Target: Transcriptional regulator FixK, from Chryseobacterium: MIIEEALVSFGAEIKEYKAGEIIFREGEFSTFYYQIKEGQIKLNNYTEDGKEFIQNIFSNGHSFGESLLFVDRPYPMNATAIKDSYILRLPKSNFFKSDQGKPGSLPECLSVYGRKNVL

Starting antibody Fv, heavy chain (HC) and light chain (LC), each numbered sequentially from its first residue: VH: QVQLVQSGAEVKKPGASVKVSCKASGYTLIDYYINWVRQAPGQGLEWMGNIDPYDGKTNYNEKFKNRVTMTRDTSTSTVYMELSSLRSEDTAVYYCARMEAGYFDYWGQGTLVTVSS VL: DIVMTQSPDSLAVSLGERATINCKSSQSLLNKLLNLLYLTWYQQKPGQPPKLLIYWASTRASGVPDRFSGSGSGTDFTLTISSLQAEDVAVYYCQNTVQLPYTFGGGTKVEIK

A model of the two together, with the target as the first chain:
Amino acid sequence: MIIEEALVSFGAEIKEYKAGEIIFREGEFSTFYYQIKEGQIKLNNYTEDGKEFIQNIFSNGHSFGESLLFVDRPYPMNATAIKDSYILRLPKSNFFKSDQGKPGSLPECLSVYGRKNVL
Amino acid sequence: QVQLVQSGAEVKKPGASVKVSCKASGYTLIDYYINWVRQAPGQGLEWMGNIDPYDGKTNYNEKFKNRVTMTRDTSTSTVYMELSSLRSEDTAVYYCARMEAGYFDYWGQGTLVTVSS
Amino acid sequence: DIVMTQSPDSLAVSLGERATINCKSSQSLLNKLLNLLYLTWYQQKPGQPPKLLIYWASTRASGVPDRFSGSGSGTDFTLTISSLQAEDVAVYYCQNTVQLPYTFGGGTKVEIK
Repeated sequence: MIIEEALVSFGAEIKEYKAGEIIFREGEFSTFYYQIKEGQIKLNNYTEDGKEFIQNIFSNGHSFGESLLFVDRPYPMNATAIKDSYILRLPKSNFFKSDQGKPGSLPECLSVYGRKNVL
Repeated sequence: QVQLVQSGAEVKKPGASVKVSCKASGYTLIDYYINWVRQAPGQGLEWMGNIDPYDGKTNYNEKFKNRVTMTRDTSTSTVYMELSSLRSEDTAVYYCARMEAGYFDYWGQGTLVTVSS
Repeated sequence: DIVMTQSPDSLAVSLGERATINCKSSQSLLNKLLNLLYLTWYQQKPGQPPKLLIYWASTRASGVPDRFSGSGSGTDFTLTISSLQAEDVAVYYCQNTVQLPYTFGGGTKVEIK
């Protein structure tokens, strides 16, 4: 997770998602860094017969899907709001602009705090 | 080098519709909300609504909710605003603007729509 | 809806003198989630789109001269031009973006006396 003031300084905005709304879908390529300001997010898939599998549930302060920012691969699962949630999102290009030779860049902040290798 | 380039001026009759385009360049369209603002001659600024080009979700000013539709075409980096059932009081310059964290940092050049009765 | 009220409607100021524009909102413009004031100032010259001047109440946009400053809190905001220049003749608008709909003030026309 990244300090919210840093995210805002690089242009992060808050977007509200109602319970059940999808933040990103399986098969999409990463476009934003996402971090939960307030709320609860599940990472989920569906089987061919429509059964839901939930891999993770995250709450306030946690990032999700950020590992895909560093690779050119699509999301392997959906991110869905469990309840009404306020999500900080930062365009991928702005996330990496912070990395232009400066200590304390947003990518470096993630590595220092030991972010998960899983979406 | 961020630019928002809008379609040209339009003259319409009452009851018609108008569709204004706003083409983004110098950045990735889906990264930012696009807002639409209009300005009648000699008047102030009026927010009409916005669209998130990432997912197509819209918010409309209630004043226009039944007459306005905002869409996007990500393959051409373009958003559109369509206003229907035009009246003479809809004569205005229409602007698109990109939203950063709580403010509009880049504006299109404006599109004059004239509704003559 | 948040009502944005600007004063004065027009202002005539001698070159090199201070111009002061006020904006009052009917509700707080504090974004409580980010602890930032979502109040923006725009400059608009005849025949041109609005141009960003000040955001988050007091942060100067890139390329905006130091003579422009914004201040205020909660519901009362001020745009100050410390030493008016000829190119500052324009209409100035404040804007709420703390909640929908995003509302503008009525504008303040600044002219040289």

Every structure and every effect described here is computed, not measured: the comparisons rest on how a structure prediction model scores each interface.

The first mutant carries LC Leu100→Tyr, in CDR-L3. In the starting design, the parent here, LC Leu100 has no steady contact with the target. The mutant outperforms the parent in silico and becomes the new parent. LC Tyr100 makes no steady target contact either, and the one recorded difference, HC Lys57 now lying close to the like-charged target Lys15, would not be expected to help. The contacts therefore leave the gain unexplained.

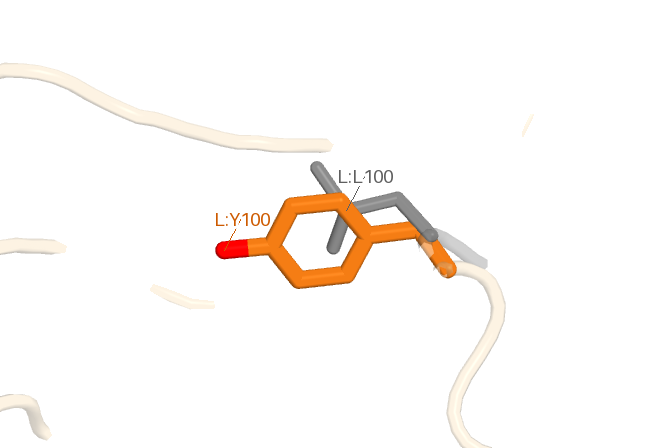
Close-up of LC Leu100→Tyr, with the old side chain in gray, the new one in orange and the target in blue; no target residue is close enough to be drawn. Dashes in these pictures mark polar contacts in a single prediction; the description keeps to bonds found in a majority of the models.

The second mutant combines HC Tyr54→Trp/LC Trp56→Phe. In the parent, HC Tyr54, in CDR-H2, hydrogen-bonds to target Glu28 and packs against Thr31 and Phe32, while LC Trp56, in CDR-L2, rests on target Val8. The double mutant is predicted to bind worse, and the parent stays. HC Trp54 keeps the packing on Thr31 and Phe32 but not the hydrogen bond to Glu28; LC Phe56 still covers Val8. Elsewhere, HC Lys57 moves out of Lys15's reach and hydrogen-bonds to the backbone of target Glu16, and LC Leu34 adds a contact with Leu88. The lost hydrogen bond may outweigh these gains, though the two changes are not separated.

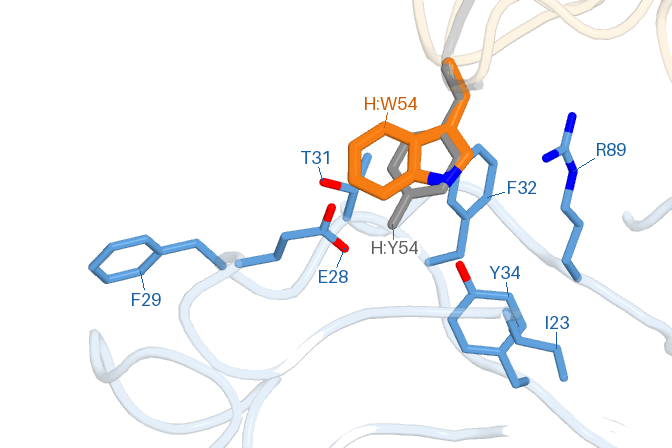
Close-up of HC Tyr54→Trp, with target residues Ile23, Glu28, Phe29, Thr31, Phe32, Tyr34 and Arg89.

HC Tyr33→Phe, in CDR-H1, removes a single hydroxyl. HC Tyr33 packs against target Glu13 in the parent. Predicted affinity is essentially unchanged, and the parent is kept. HC Phe33 still packs on Glu13 and also touches Lys15, while HC Lys57 no longer sits close to Lys15. The hydroxyl has no recorded hydrogen bond to the target, which probably explains why it can be lost at little cost.

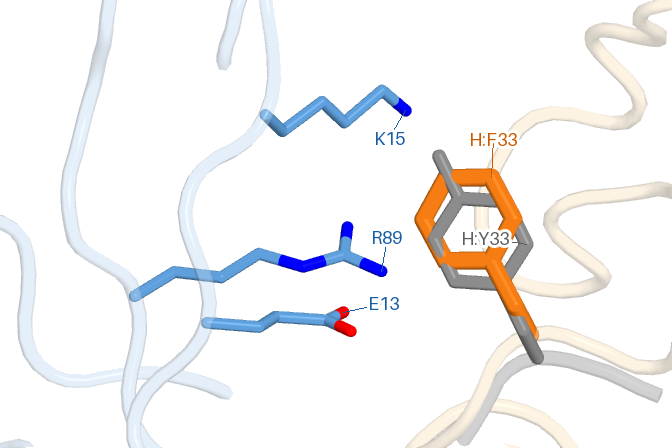
Close-up of HC Tyr33→Phe, with target residues Glu13, Lys15 and Arg89.

The next mutant pairs HC Tyr32→Asp/HC Tyr54→Trp. In the parent, HC Tyr32, in CDR-H1, packs on target Pro91 and hydrogen-bonds to Asn94; HC Tyr54 makes the Glu28, Thr31 and Phe32 contacts already described. This mutant is inferior by the score, so the parent carries on. HC Asp32 loses both of its predecessor's contacts and lies near the like-charged Glu13, and HC Trp54 again packs without the hydrogen bond. HC Asp31 gains a hydrogen bond to Ser93, but HC Ala101 leaves Gly11. Placing an acid near Glu13 is a plausible source of trouble, although the effect cannot be assigned to either change alone.

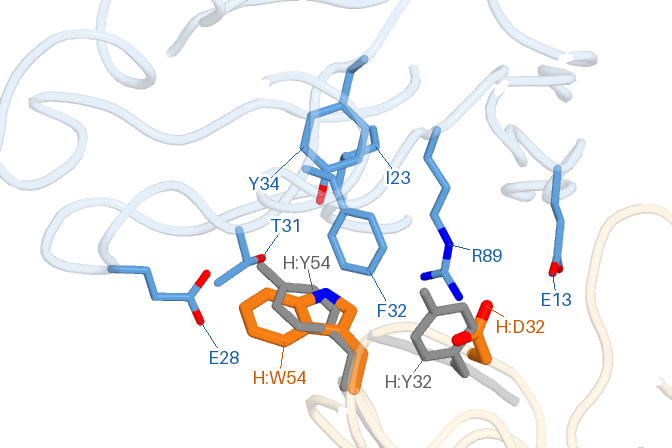
Close-up of HC Tyr54→Trp and HC Tyr32→Asp, with target residues Glu13, Ile23, Glu28, Thr31, Phe32, Tyr34 and Arg89.

HC Asp52→Glu, in CDR-H2, preserves the negative charge on a longer side chain. HC Asp52 forms salt bridges with target Lys15 and Arg89. The mutant falls far below the parent in silico and is not carried forward. The model no longer places the complex with confidence, so no new contacts can be read. Since the charge is the same, the added length is the likelier problem.

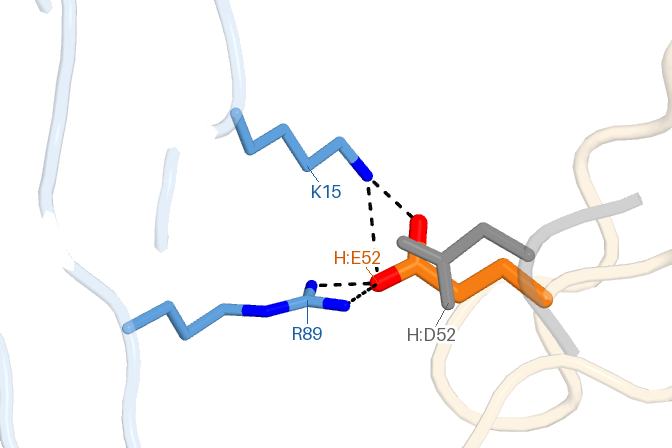
Close-up of HC Asp52→Glu, with target residues Lys15 and Arg89.

On the light chain, LC Leu34→Trp alters CDR-L1. LC Leu34 packs against target Val8 and Ile14, two aliphatic side chains. Predicted affinity drops sharply, and the parent remains. The binding pose becomes uncertain, leaving LC Trp34 without contacts to interpret. Both residues are hydrophobic, so the much greater bulk of Trp is the more probable cause.

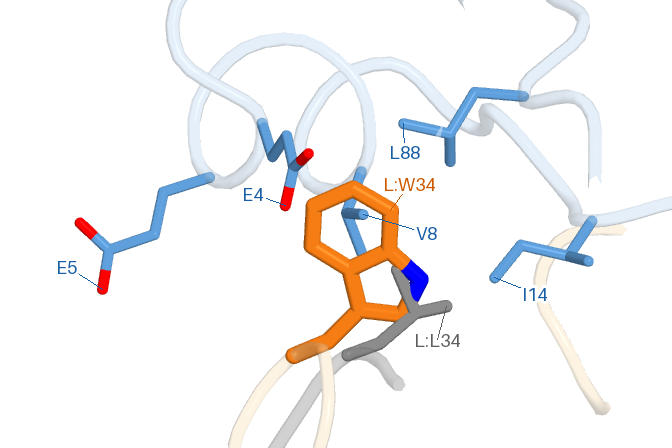
Close-up of LC Leu34→Trp, laid onto the earlier design's pose, with target residues Glu4, Glu5, Val8, Ile14 and Leu88.

HC Asp31→Lys reverses a charge in CDR-H1. HC Asp31 packs on target Pro91 in the parent. The mutant underperforms by a wide margin, and the parent is unchanged. Again the model offers no dependable arrangement of the two partners. The charge reversal may matter, but HC Asp31 has no charged partner in the parent, so its contacts do not account for so large a loss.

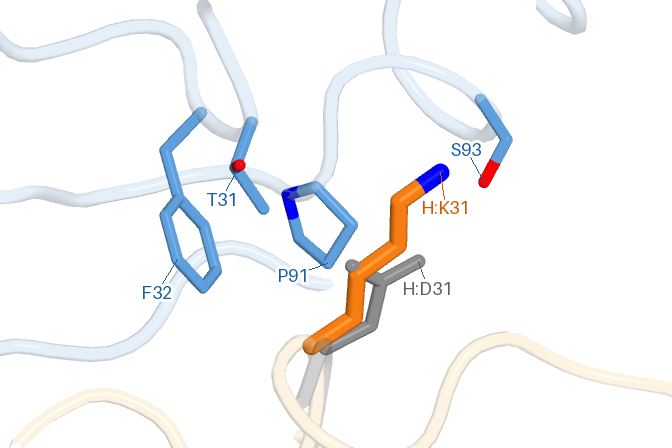
Close-up of HC Asp31→Lys, with target residues Thr31, Phe32, Pro91 and Ser93.

HC Ile30→Leu/HC Asp55→Glu makes two conservative changes, in CDR-H1 and CDR-H2. HC Ile30 packs on target Thr31, and HC Asp55 forms a salt bridge with Lys15. The pair is predicted to bind much worse than the parent, which is retained. Neither new residue can be given reliable contacts. Hydrophobicity and charge are both conserved, so the altered side-chain shape or length may be to blame, but which change does the harm is unresolved.

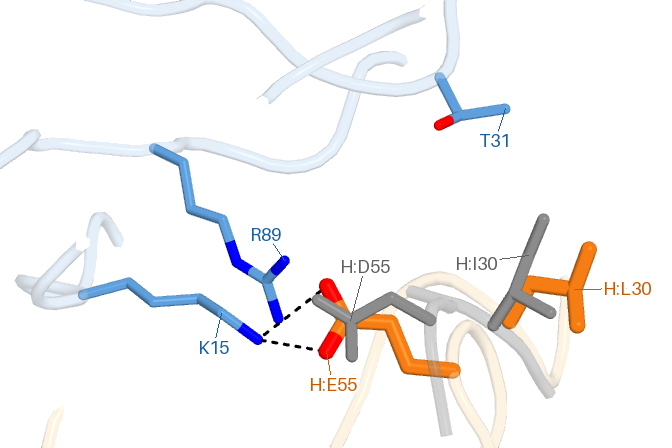
Close-up of HC Ile30→Leu and HC Asp55→Glu, with target residues Lys15, Thr31 and Arg89.

HC Tyr54→Arg is tested as a single change. The parent's HC Tyr54 hydrogen-bonds to Glu28 and packs on Thr31 and Phe32. By the score the mutant is greatly inferior, and the parent holds. The predicted complex loses its definition. Arg could in principle suit the acidic Glu28, but it lacks the aromatic ring that packs on Thr31 and Phe32, and this is a likely reason for the fall.

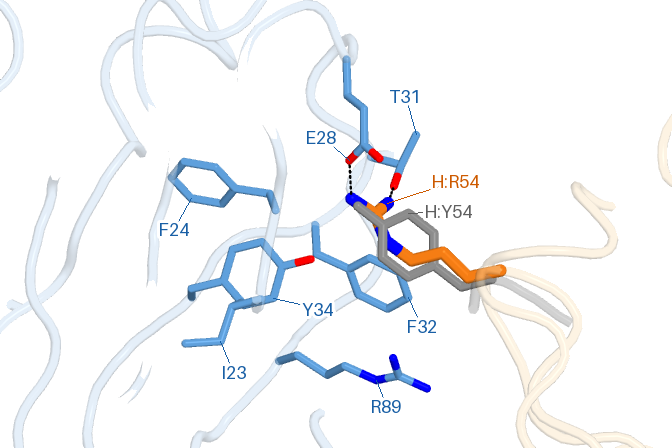
Close-up of HC Tyr54→Arg, with target residues Ile23, Phe24, Glu28, Thr31, Phe32, Tyr34 and Arg89.

HC Asp52→Trp/LC Leu33→Trp places a large aromatic on each chain. HC Asp52 bridges Lys15 and Arg89. LC Leu33, in CDR-L1, packs on target Ile14, Lys37 and Tyr86, and its backbone hydrogen-bonds to Lys37. This mutant performs far worse in silico, leaving the parent in place. No trustworthy pose emerges. Trp cannot replace the negative charge of HC Asp52, which probably contributes; the share due to LC Trp33 is unknown.

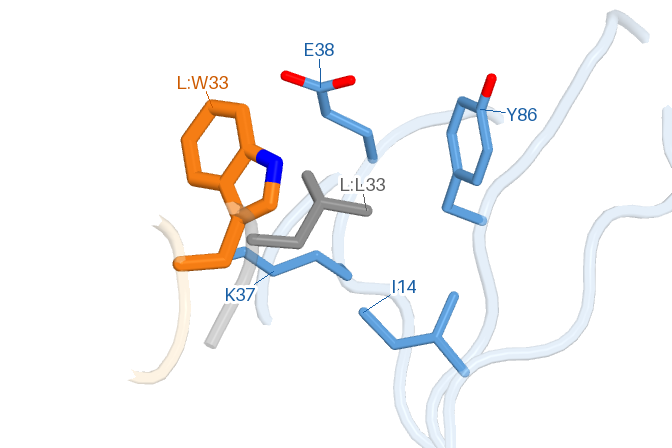
Close-up of LC Leu33→Trp, laid onto the earlier design's pose, with target residues Ile14, Lys37, Glu38 and Tyr86.

LC Leu33→Gly examines that light-chain position alone, stripping away the side chain that covers Ile14, Lys37 and Tyr86. Predicted affinity falls steeply, and the parent is kept. The modelled interface is too uncertain to show whether the backbone hydrogen bond to Lys37 survives. Loss of the hydrophobic side chain is the simplest explanation.

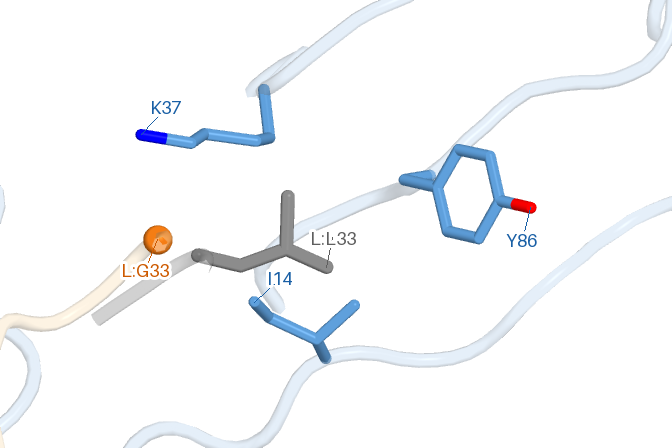
Close-up of LC Leu33→Gly, with target residues Ile14, Lys37 and Tyr86.

HC Lys57→Phe changes the basic residue of CDR-H2. HC Lys57 forms a salt bridge with target Glu21, while also lying near the like-charged Lys15. The mutant is far inferior by the score, and the parent continues. Its pose is not confidently resolved. Phe would relieve any repulsion from Lys15 but cannot pair with Glu21, and that loss is probably the more important.

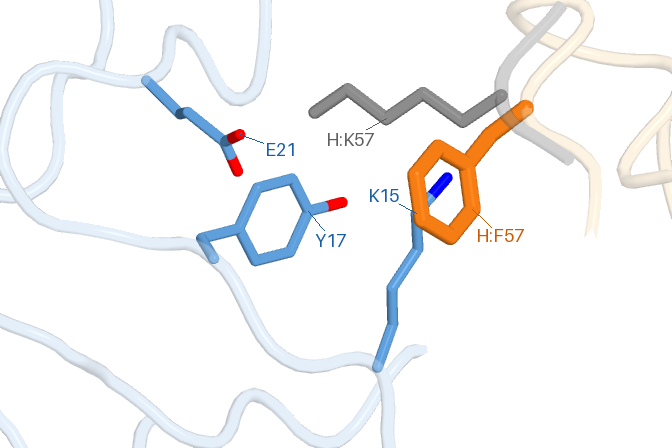
Close-up of HC Lys57→Phe, with target residues Lys15, Tyr17 and Glu21.

HC Glu100→Thr/LC Leu29→Val joins a change in CDR-H3 to one in CDR-L1. HC Glu100 packs on target Gly11, and LC Leu29 has no steady target contact. The double mutant is predicted to bind better and becomes the new parent. HC Thr100 only grazes Gly11, and LC Val29 remains out of contact. Replacing an acid that has no recorded charge partner with a smaller, neutral residue may help, but the credit cannot be divided between the two changes.

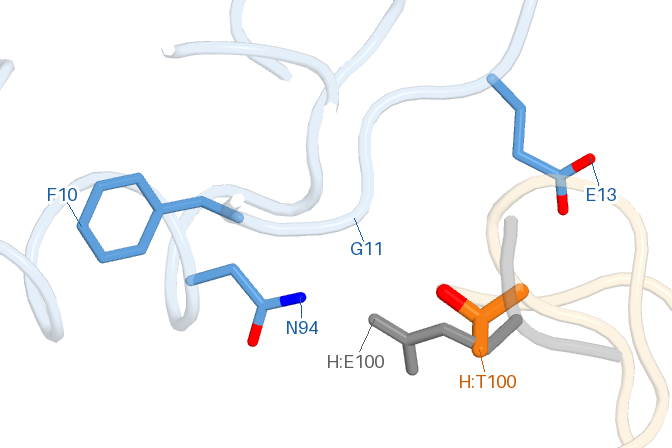
Close-up of HC Glu100→Thr, with target residues Phe10, Gly11, Glu13 and Asn94.

HC Met99→Arg adds a positive charge to CDR-H3. HC Met99 has only marginal contact with target Glu13. The mutant is superior to its parent in silico and replaces it. HC Arg99 packs on Glu13 and forms a salt bridge with it, and the backbone of HC Gly102 gains a hydrogen bond to the same residue. The new pairing of opposite charges is the likely reason.

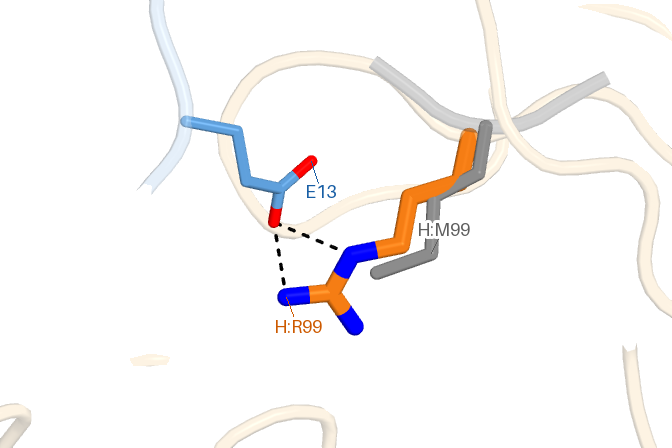
Close-up of HC Met99→Arg, with target residue Glu13.

HC Thr28→Ser, in CDR-H1, trims away a methyl group. HC Thr28 has no steady contact with the target. The score is practically level with the parent's, and the change is not adopted. HC Ser28 is equally free of steady contacts, consistent with a small change away from the interface.

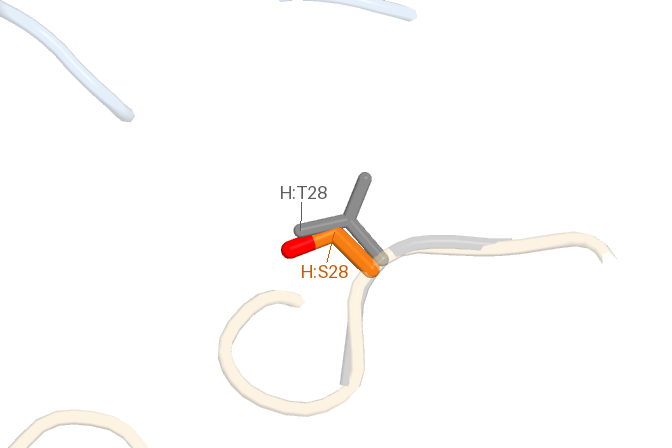
Close-up of HC Thr28→Ser; no target residue is close enough to be drawn.

The best design overall is therefore the parent carrying LC Leu100→Tyr, HC Glu100→Thr, LC Leu29→Val and HC Met99→Arg. It is predicted to bind far better than the starting design, with a confidently modelled interface.

Final design, HC and LC: VH: QVQLVQSGAEVKKPGASVKVSCKASGYTLIDYYINWVRQAPGQGLEWMGNIDPYDGKTNYNEKFKNRVTMTRDTSTSTVYMELSSLRSEDTAVYYCARRTAGYFDYWGQGTLVTVSS VL: DIVMTQSPDSLAVSLGERATINCKSSQSVLNKLLNLLYLTWYQQKPGQPPKLLIYWASTRASGVPDRFSGSGSGTDFTLTISSLQAEDVAVYYCQNTVQYPYTFGGGTKVEIK

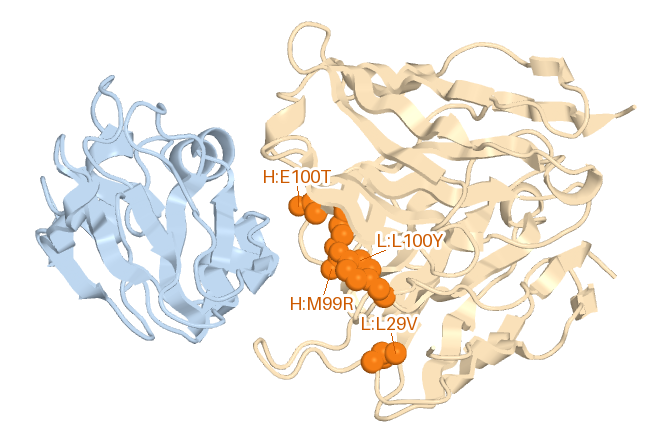
The whole final complex, target in pale blue and binder in pale orange, with the side chains that differ from the start (HC Arg99, HC Thr100, LC Val29 and LC Tyr100) as orange spheres.

Taken together, the predictions favor a binder that matches this target's charges closely. Facing Lys15 and Arg89, HC position 52 calls for Asp; even Glu is heavily penalized. HC Asp55 also pairs with Lys15, though its replacement by Glu was tried only alongside HC Ile30→Leu. Position 57 favors Lys, opposite Glu21, over Phe. Near Glu13, a basic residue at HC 99 is favored, and an acid at HC 32 is best avoided, with the caution that it was tried only in a pair. HC Asp31 should not become Lys, for reasons the contacts leave open.

At HC 54, Tyr supplies both an aromatic surface for Thr31 and Phe32 and a hydrogen bond to Glu28. Arg is strongly disfavored, and Trp appears only in weaker double mutants. HC 33 accepts Tyr or Phe. On the light chain, Leu33 and Leu34 cover a hydrophobic patch that includes Ile14: position 33 needs more than Gly, and position 34 does not tolerate Trp. The benefit of LC Tyr100 is predicted but unexplained, and that of HC Thr100 is not separable from LC Val29.